# Swapping side chains on a minibinder for RMI2

The target is RecQ-mediated genome instability protein 2 (RMI2) from an araneoid spider, possibly just one domain of it: MSLCEKPARKLFINQCTKLVSEGLTANKHRSWTFLHKSQKYPAELIWIQGNIVNVSESQNSFMINDGTGIAVIASANKAPGYGAWITNGQYIMVIGEVLTTESSIEVRALKLTKLSDLNAESLWKLEVKDFWNFLEES

The starting binder has 79 residues: MSEVERRLRELFDKYLGPGYTEEDLRRLLRELRRMAEGDEEIARAIARAAREAKRRVPRKAILKKYYRLQIIEQKFLVD

Folding the sequences together gives this model.
């Protein structure tokens, strides 16, 4: 059975420009890889965090800004964690699938989590670095 | 040490190691969901424990354990 849970790649939004579409998999999902230090890593799921900056009128999508860039978060209303707490300025976690990186970074939401800990943003910078350092050395 | 923390260590030790199967991961996730049912404090404890355990995975260790701990972190992270 295919495991539905896969490790998400922790990324800053500007690093999403390094994602490369590899076409469709056997399951008809778009396949993405992340190029890091000349090696390709499967990036079927990504983990990004940022502040909400533009909630659509329908509230089905919004944008987040992590200081390195802006990503559009699609299908937010269908993801676990969606709720009335989704407001401009709120710091959040998004686990999702990349839809496109061409004109903008767009991500289909698979899980949303509000992050109220005042240290969450500064810790995220360390978590992204630690994630890739571990993968480089293994 | 709290009973939750003790139980989490036991579950991680039981199901996270070299040679364990995908079925072992599913069983672990089922147990963790049962523990956290309706209780965000327990879910937060699970995510914290997974994050801490992930930081202790030795460098040259098999990525399988690191990835399984991150999957647990992803699923149980709450505010």
């Amino acid at each position: 059975m295919s495991l539905c849970e896969k490790p998400a790649r922790k990324l800053f939004i500007n690093q999403c420009t390094k994602l490369v579409s590899e076409g469709l998999t056997a399951n008809k999902h778009r396949s993405w890889t992340f190029l890091h230090k000349s090696q390709k890593y499967p990036a079927e799921l990504i983990w990004i965090q940022g502040n909400i900056v533009n909630v659509s009128e329908s509230q089905n999508s919004f944008m987040i800004n992590d200081g390195t860039g802006i990503a559009v978060i699609a299908s937010a209303n269908k993801a676990p964690g969606y709720g009335a707490w989704i407001t401009n300025g709120q710091y959040i976690m998004v686990i999702g699938e990349v839809l496109t990186t061409e004109s903008s970074i767009e991500v289909r939401a698979l899980k949303l989590t509000k992050l109220s800990d005042l240290n969450a943003e500064s810790l995220w910078k360390l978590e992204v670095k630690d994630f890739w350092n571990f993968l480089e050395e293994s | 040490m709290s009973e939750v923390e003790r139980r989490l260590r036991e579950l991680f030790d039981k199901y996270l190691g070299p040679g364990y199967t995908e079925e072992d991961l599913r069983r672990l996730l089922r147990e963790l969901r049962r523990m956290a049912e309706g209780d965000e404090e327990i879910a937060r404890a699970i995510a914290r424990a997974a994050r801490e355990a992930k930081r202790r995975v030795p460098r040259k260790a098999i990525l399988k354990k690191y990835y399984r701990l991150q999957i647990i972190e992803q699923k149980f992270l709450v505010d």

The site spans the target's N-terminal loop, a strand surface bearing W47, M93 and K111, and a helix bearing F131 and F134. The binder meets it mainly with its fourth helix and tail. Every structure and outcome here is a computed, presumably reasonable guess, and none is measured.

Each round alters the parent, the best design so far. Swapped residues are the binder's, and the residues they touch are the target's.

## L25→I, K60→R, L63→D

L25 has no steady contact, K60 grazes E137, and L63 rests against F134 and S138. Would these swaps mature affinity?

No, predicted affinity erodes sharply, and the model cannot place the binder reliably. Aspartate may sit poorly beside an aromatic ring, but its effect cannot be separated from the others.

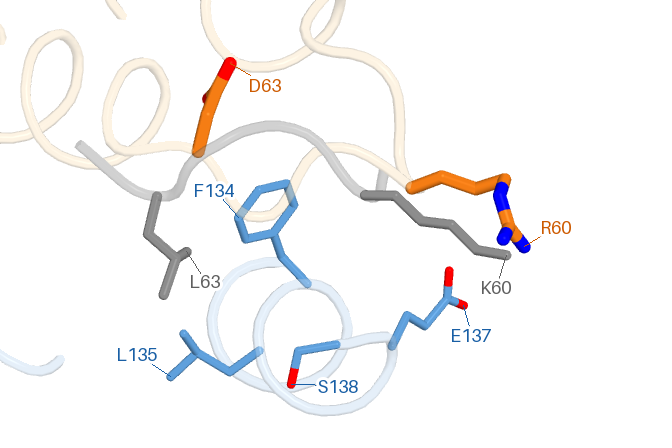
L63→D and K60→R near target F134, E137 and S138, with old side chains gray, new ones orange and target residues blue. Throughout, dashed lines are the polar contacts of just the one model drawn; a bond that most other predictions lack is treated as absent in the text.

## R59→V, L63→K, E73→Q

R59 forms a salt bridge with E137, L63 touches F134 and S138, and E73 lies against W47. Do the swaps help or harm?

They harm predicted binding badly, leaving no trustworthy pose. Valine cannot form a salt bridge, which is one possible cost.

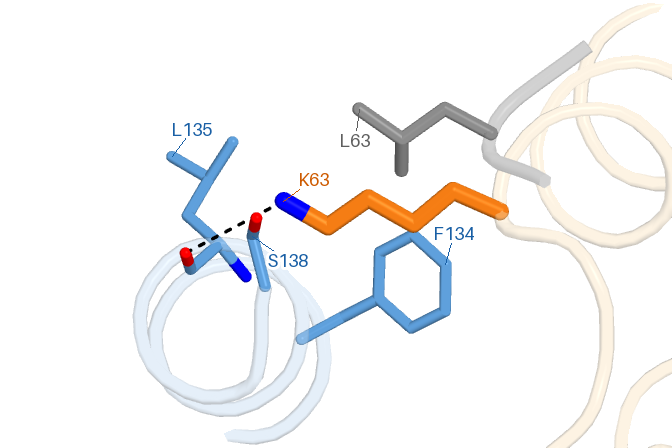
L63→K beside target F134, L135 and S138.

## R26→Q, Q74→H, D79→N

R26 brushes M1. Q74 hydrogen-bonds to the backbone of K6 and A8, and D79 to S116. True or false: this variant favors binding?

False; it is predicted to disfavor binding strongly, and its placement is uncertain. A rigid histidine ring may be unable to reproduce glutamine's backbone bonds.

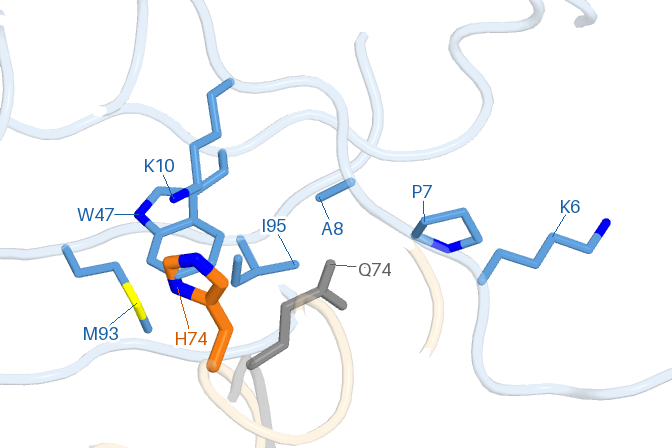
Q74→H, overlaid on the parent's pose, near target K6, A8 and W47.

## L29→K, Y66→Q

L29 only skims E5, while Y66 nestles against F131 and F134. Is the variant worse than the parent?

Yes, far worse in prediction, with no dependable pose. Glutamine probably cannot replace an aromatic ring here, though lysine could also disturb the binder's fold.

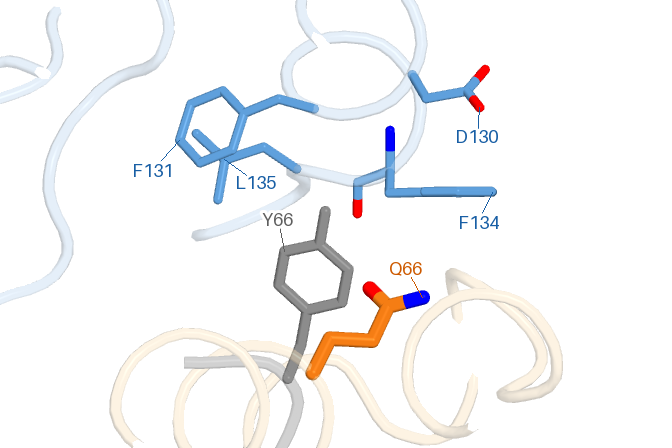
Y66→Q beside target F131 and F134.

## V57→W, P58→I, K60→H

V57 leans on F134, while P58 and K60 just reach F134 and E137, respectively. Does the grip weaken or strengthen?

The modelled grip weakens greatly, and no convincing complex emerges. Tryptophan's bulk or the loss of proline might distort this binder loop.

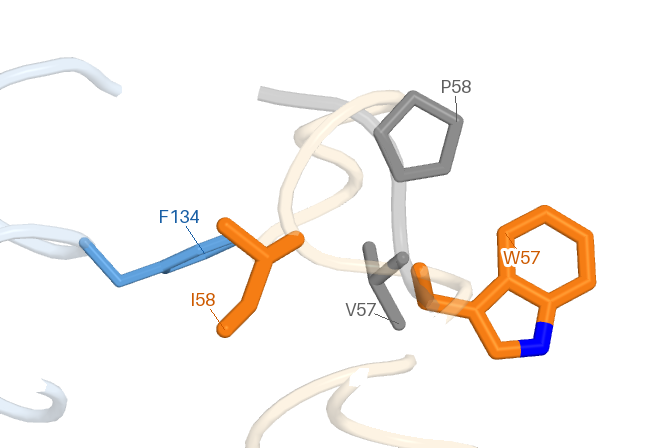
V57→W and P58→I, overlaid on the parent's pose, beside target F134.

## V57→S, Q70→K, Q74→H

V57 touches F134. Q70 bonds to A8's backbone and contacts W47 and F131, while Q74 holds the backbone of K6 and A8. Would affinity mature?

No, computed affinity falls steeply, and the pose is unresolved. Histidine at 74 is again a suspect, as is lysine near the target's positive R9 and K10.

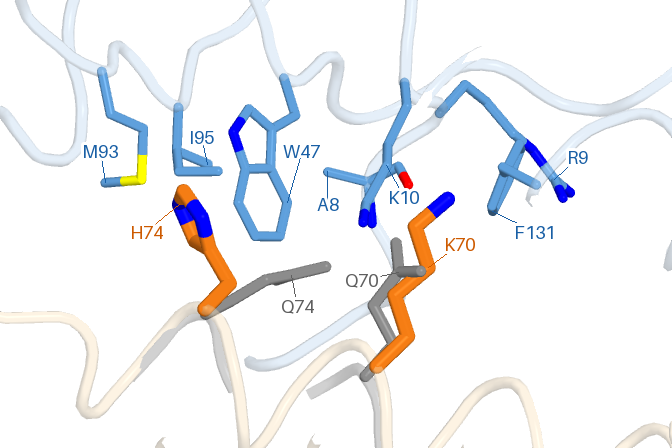
Q70→K and Q74→H, overlaid on the parent's pose, near target A8, K10 and W47.

## I71→T, E73→L, K75→F

I71 covers E5, K6 and P7, E73 touches W47, and K75 bonds through its backbone to K111. Help or harm?

The prediction is severe harm, without a credible pose. Smaller, polar threonine may cover the target loop less well, but no swap is tested alone.

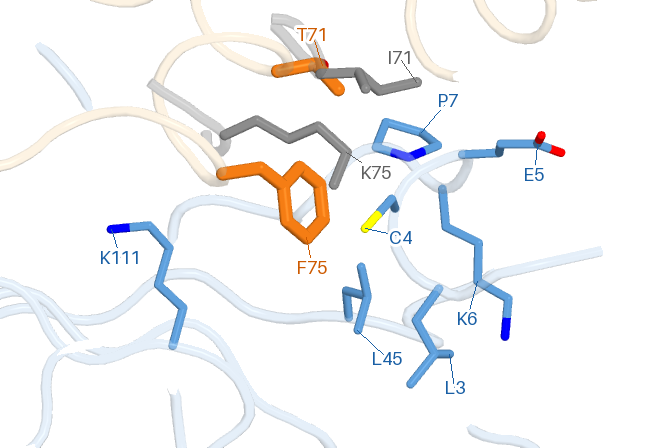
I71→T and K75→F near target C4, K6, P7 and K111.

## Y67→D, K75→M, L77→F

Y67 touches P7 and hydrogen-bonds to R9. K75 makes its backbone bond to K111, and L77 lies on W47 and M93. True or false: these swaps favor binding?

True, as modelled, and this becomes the parent. D67 forms a salt bridge with R9, M75 adds packing against L3 and C4, and F77 extends to T113 and L115, though a backbone bond to T113 goes. Elsewhere, binder R55 pairs with target E127. Matched charges and fuller nonpolar contact plausibly share the credit.

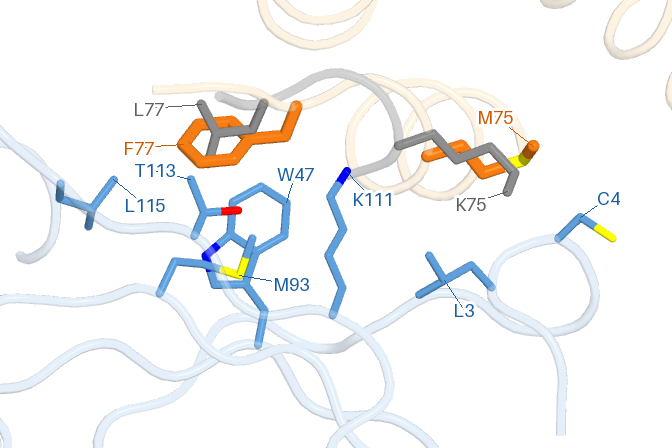
L77→F and K75→M among target L3, C4, W47, M93 and L115.

## L16→P, L63→E, R68→L

L63 now contacts Y41 and F134, while L16 and R68 have no lasting partner. Is this variant worse?

No, it is predicted to bind better, and all three swaps carry forward. None of the new residues touches the target steadily, so contacts do not explain the gain. Leucine at 63 appears dispensable, which cautions against blaming its loss for earlier setbacks.

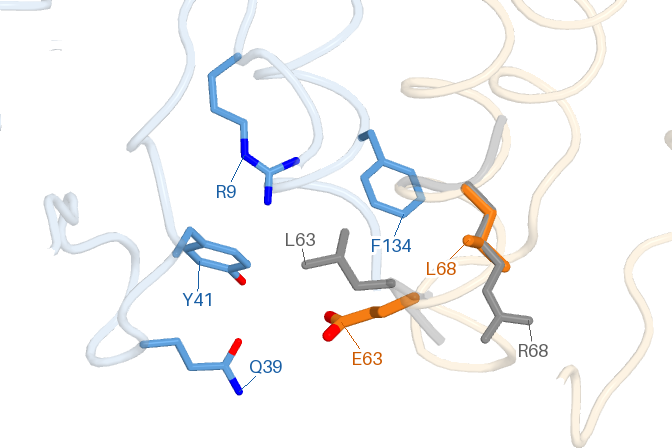
L63→E and R68→L with target R9, Y41 and F134.

## I71→R, F76→T

I71 sits against C4, K6 and P7, and F76 grazes K111. Weaker grip or stronger?

Weaker, the model suggests, so the parent stays. R71 bonds to C4's backbone and still touches K6 and P7, and T76 still grazes K111, but binder M75 loses L3. The new bond may not repay the loss of a compact nonpolar side chain.

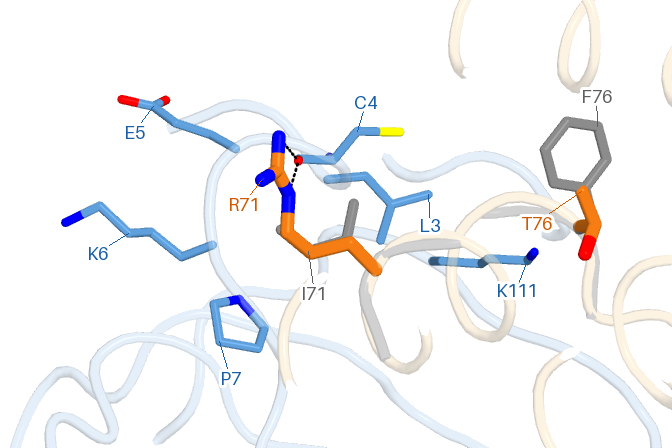
I71→R and F76→T near target L3, C4, P7 and K111.

## R59→K, E73→R

R59 bonds to E137's backbone. E73 touches W47 and pairs with K10, although negative E127 is close. Would these swaps mature affinity?

No, expected affinity drops heavily, and the binder has no reliable placement. Reversing the charge at 73 probably turns attraction to K10 into repulsion, and lysine may not reproduce R59's bond.

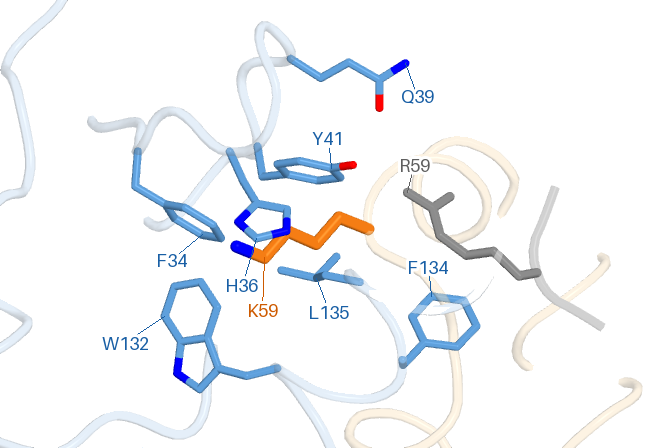
R59→K, overlaid on the parent's pose, near target Y41 and F134.

## K54→A, D67→F, F77→M

K54 sits near the like-charged K10, D67 pairs with R9, and F77 spans W47, M93, T113 and L115. Do the swaps help or harm?

They do great harm to predicted binding. A54 leaves the interface, F67 touches P7 and L135 but loses the salt bridge, and M77 misses L115. Binder R55 also loses target D130. These losses likely outweigh any relief from repulsion.

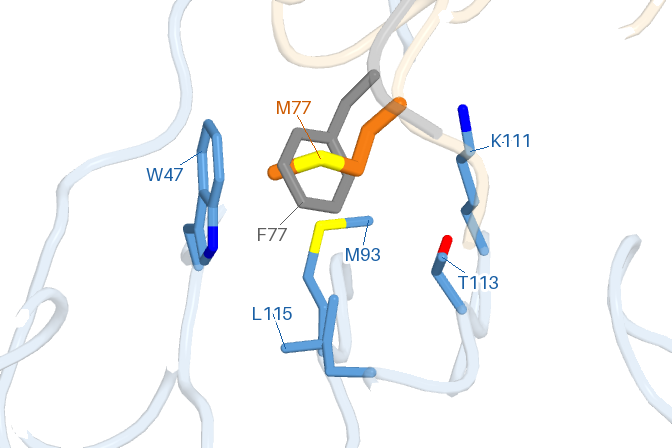
F77→M among target W47, M93, T113 and L115.

## E63→K, Y66→R

E63 has no steady partner, and Y66 lies against F131 and F134. True or false: this pair favors binding?

False; computed binding is much poorer. K63 also lacks a partner, while R66 loses F131 and scarcely reaches F134. As with glutamine there, the missing ring is the likely cost.

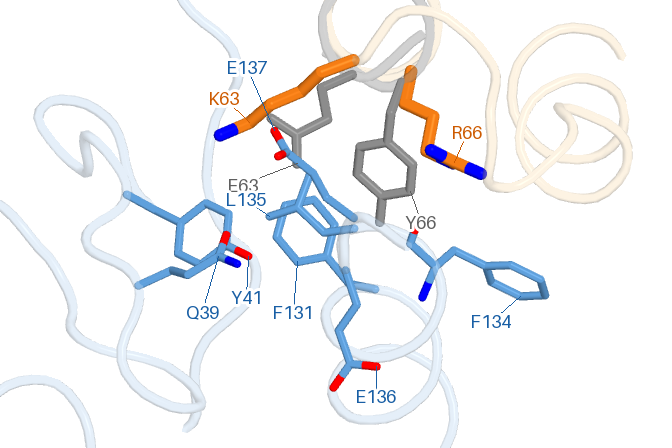
Y66→R and E63→K near target Y41, F131 and F134.

## I71→W, F77→Q, D79→V

I71 contacts C4, K6 and P7, F77 covers the patch from W47 to L115, and D79 bonds to S116. Is the variant worse?

Yes, much worse by prediction. W71 shifts toward L3 and E5, abandoning K6 and P7. Q77 loses T113 and L115, and V79 loses the bonds to S116. A loosened tail probably contributes.

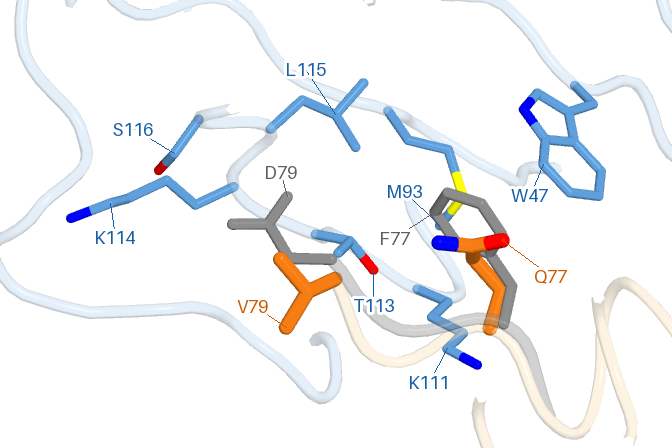
F77→Q and D79→V near target W47, T113, L115 and S116.

## K54→L, I62→G

K54 is close to positive K10, and I62 has no stable contact. Does the grip weaken or strengthen?

The predicted grip strengthens, giving a new parent. L54 just brushes K10 and G62 brushes F134, while binder Q70 loses its bond to A8. Removing repulsion may help, although alanine also removed it in a variant that lost other contacts and fared badly. Glycine could instead be easing the loop's shape.

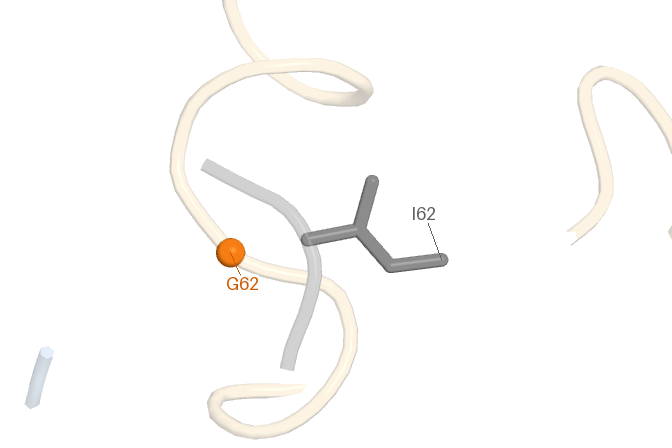
I62→G, with no target residue close enough to draw.

## D67→L, Q70→E

Both old residues touch P7, and D67 also pairs with R9. Would affinity mature?

No, modelled affinity erodes severely. E70 gains a salt bridge with K10 and touches F131, but L67 loses R9, and binder I71 and Q74 each lose contacts with the target's N-terminal loop. The new pairing apparently cannot compensate.

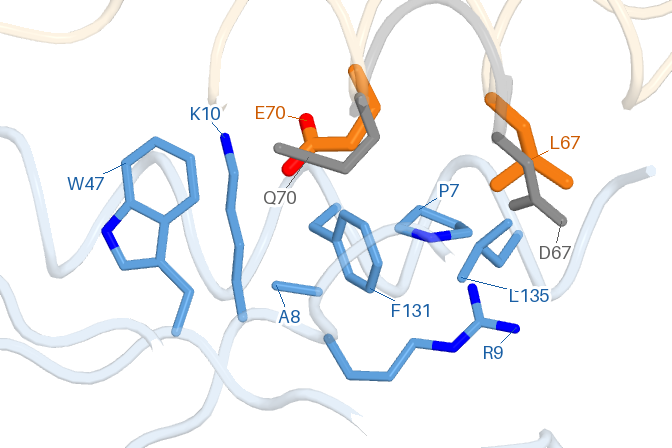
Q70→E and D67→L near target P7, R9, K10 and F131.

## What this target wants

The best design carries L16→P, K54→L, I62→G, L63→E, Y67→D, R68→L, K75→M and L77→F. It has a confidently modelled interface and is predicted to bind far better than the start.

Its sequence is: MSEVERRLRELFDKYPGPGYTEEDLRRLLRELRRMAEGDEEIARAIARAAREALRRVPRKAGEKKYDLLQIIEQMFFVD

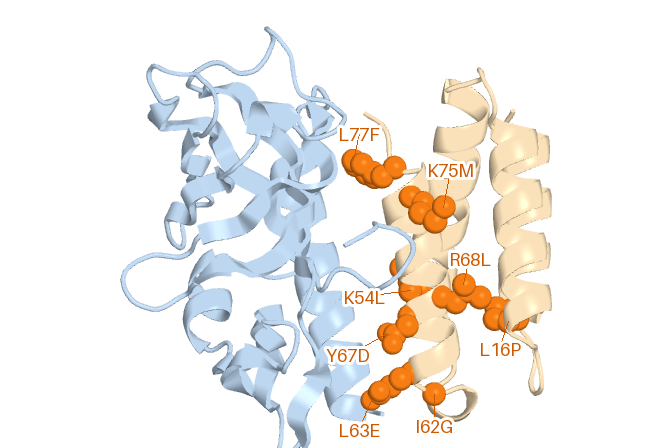
The final complex, with the target pale blue, the binder pale orange and changed side chains as orange spheres.

Because swaps always come in groups, each preference is an inference. The predictions favor aromatic rings at binder positions 66, against target F131 and F134, and 77, across W47, M93, T113 and L115. Along the target's N-terminal loop, they favor compact isoleucine at 71, methionine at 75 and glutamine at 74 for backbone hydrogen bonds.

They also favor matched charges: binder D67 with target R9, E73 with K10, and R55 with E127 and D130. At the edges, binder V57 and R59 meet target F134 and E137, while binder D79 bonds to S116.

The predictions argue against positive charge near target K10, polar replacements for the two rings, histidine at 74, and nonpolar side chains at 67 or 79 that give up a salt bridge or hydrogen bonds.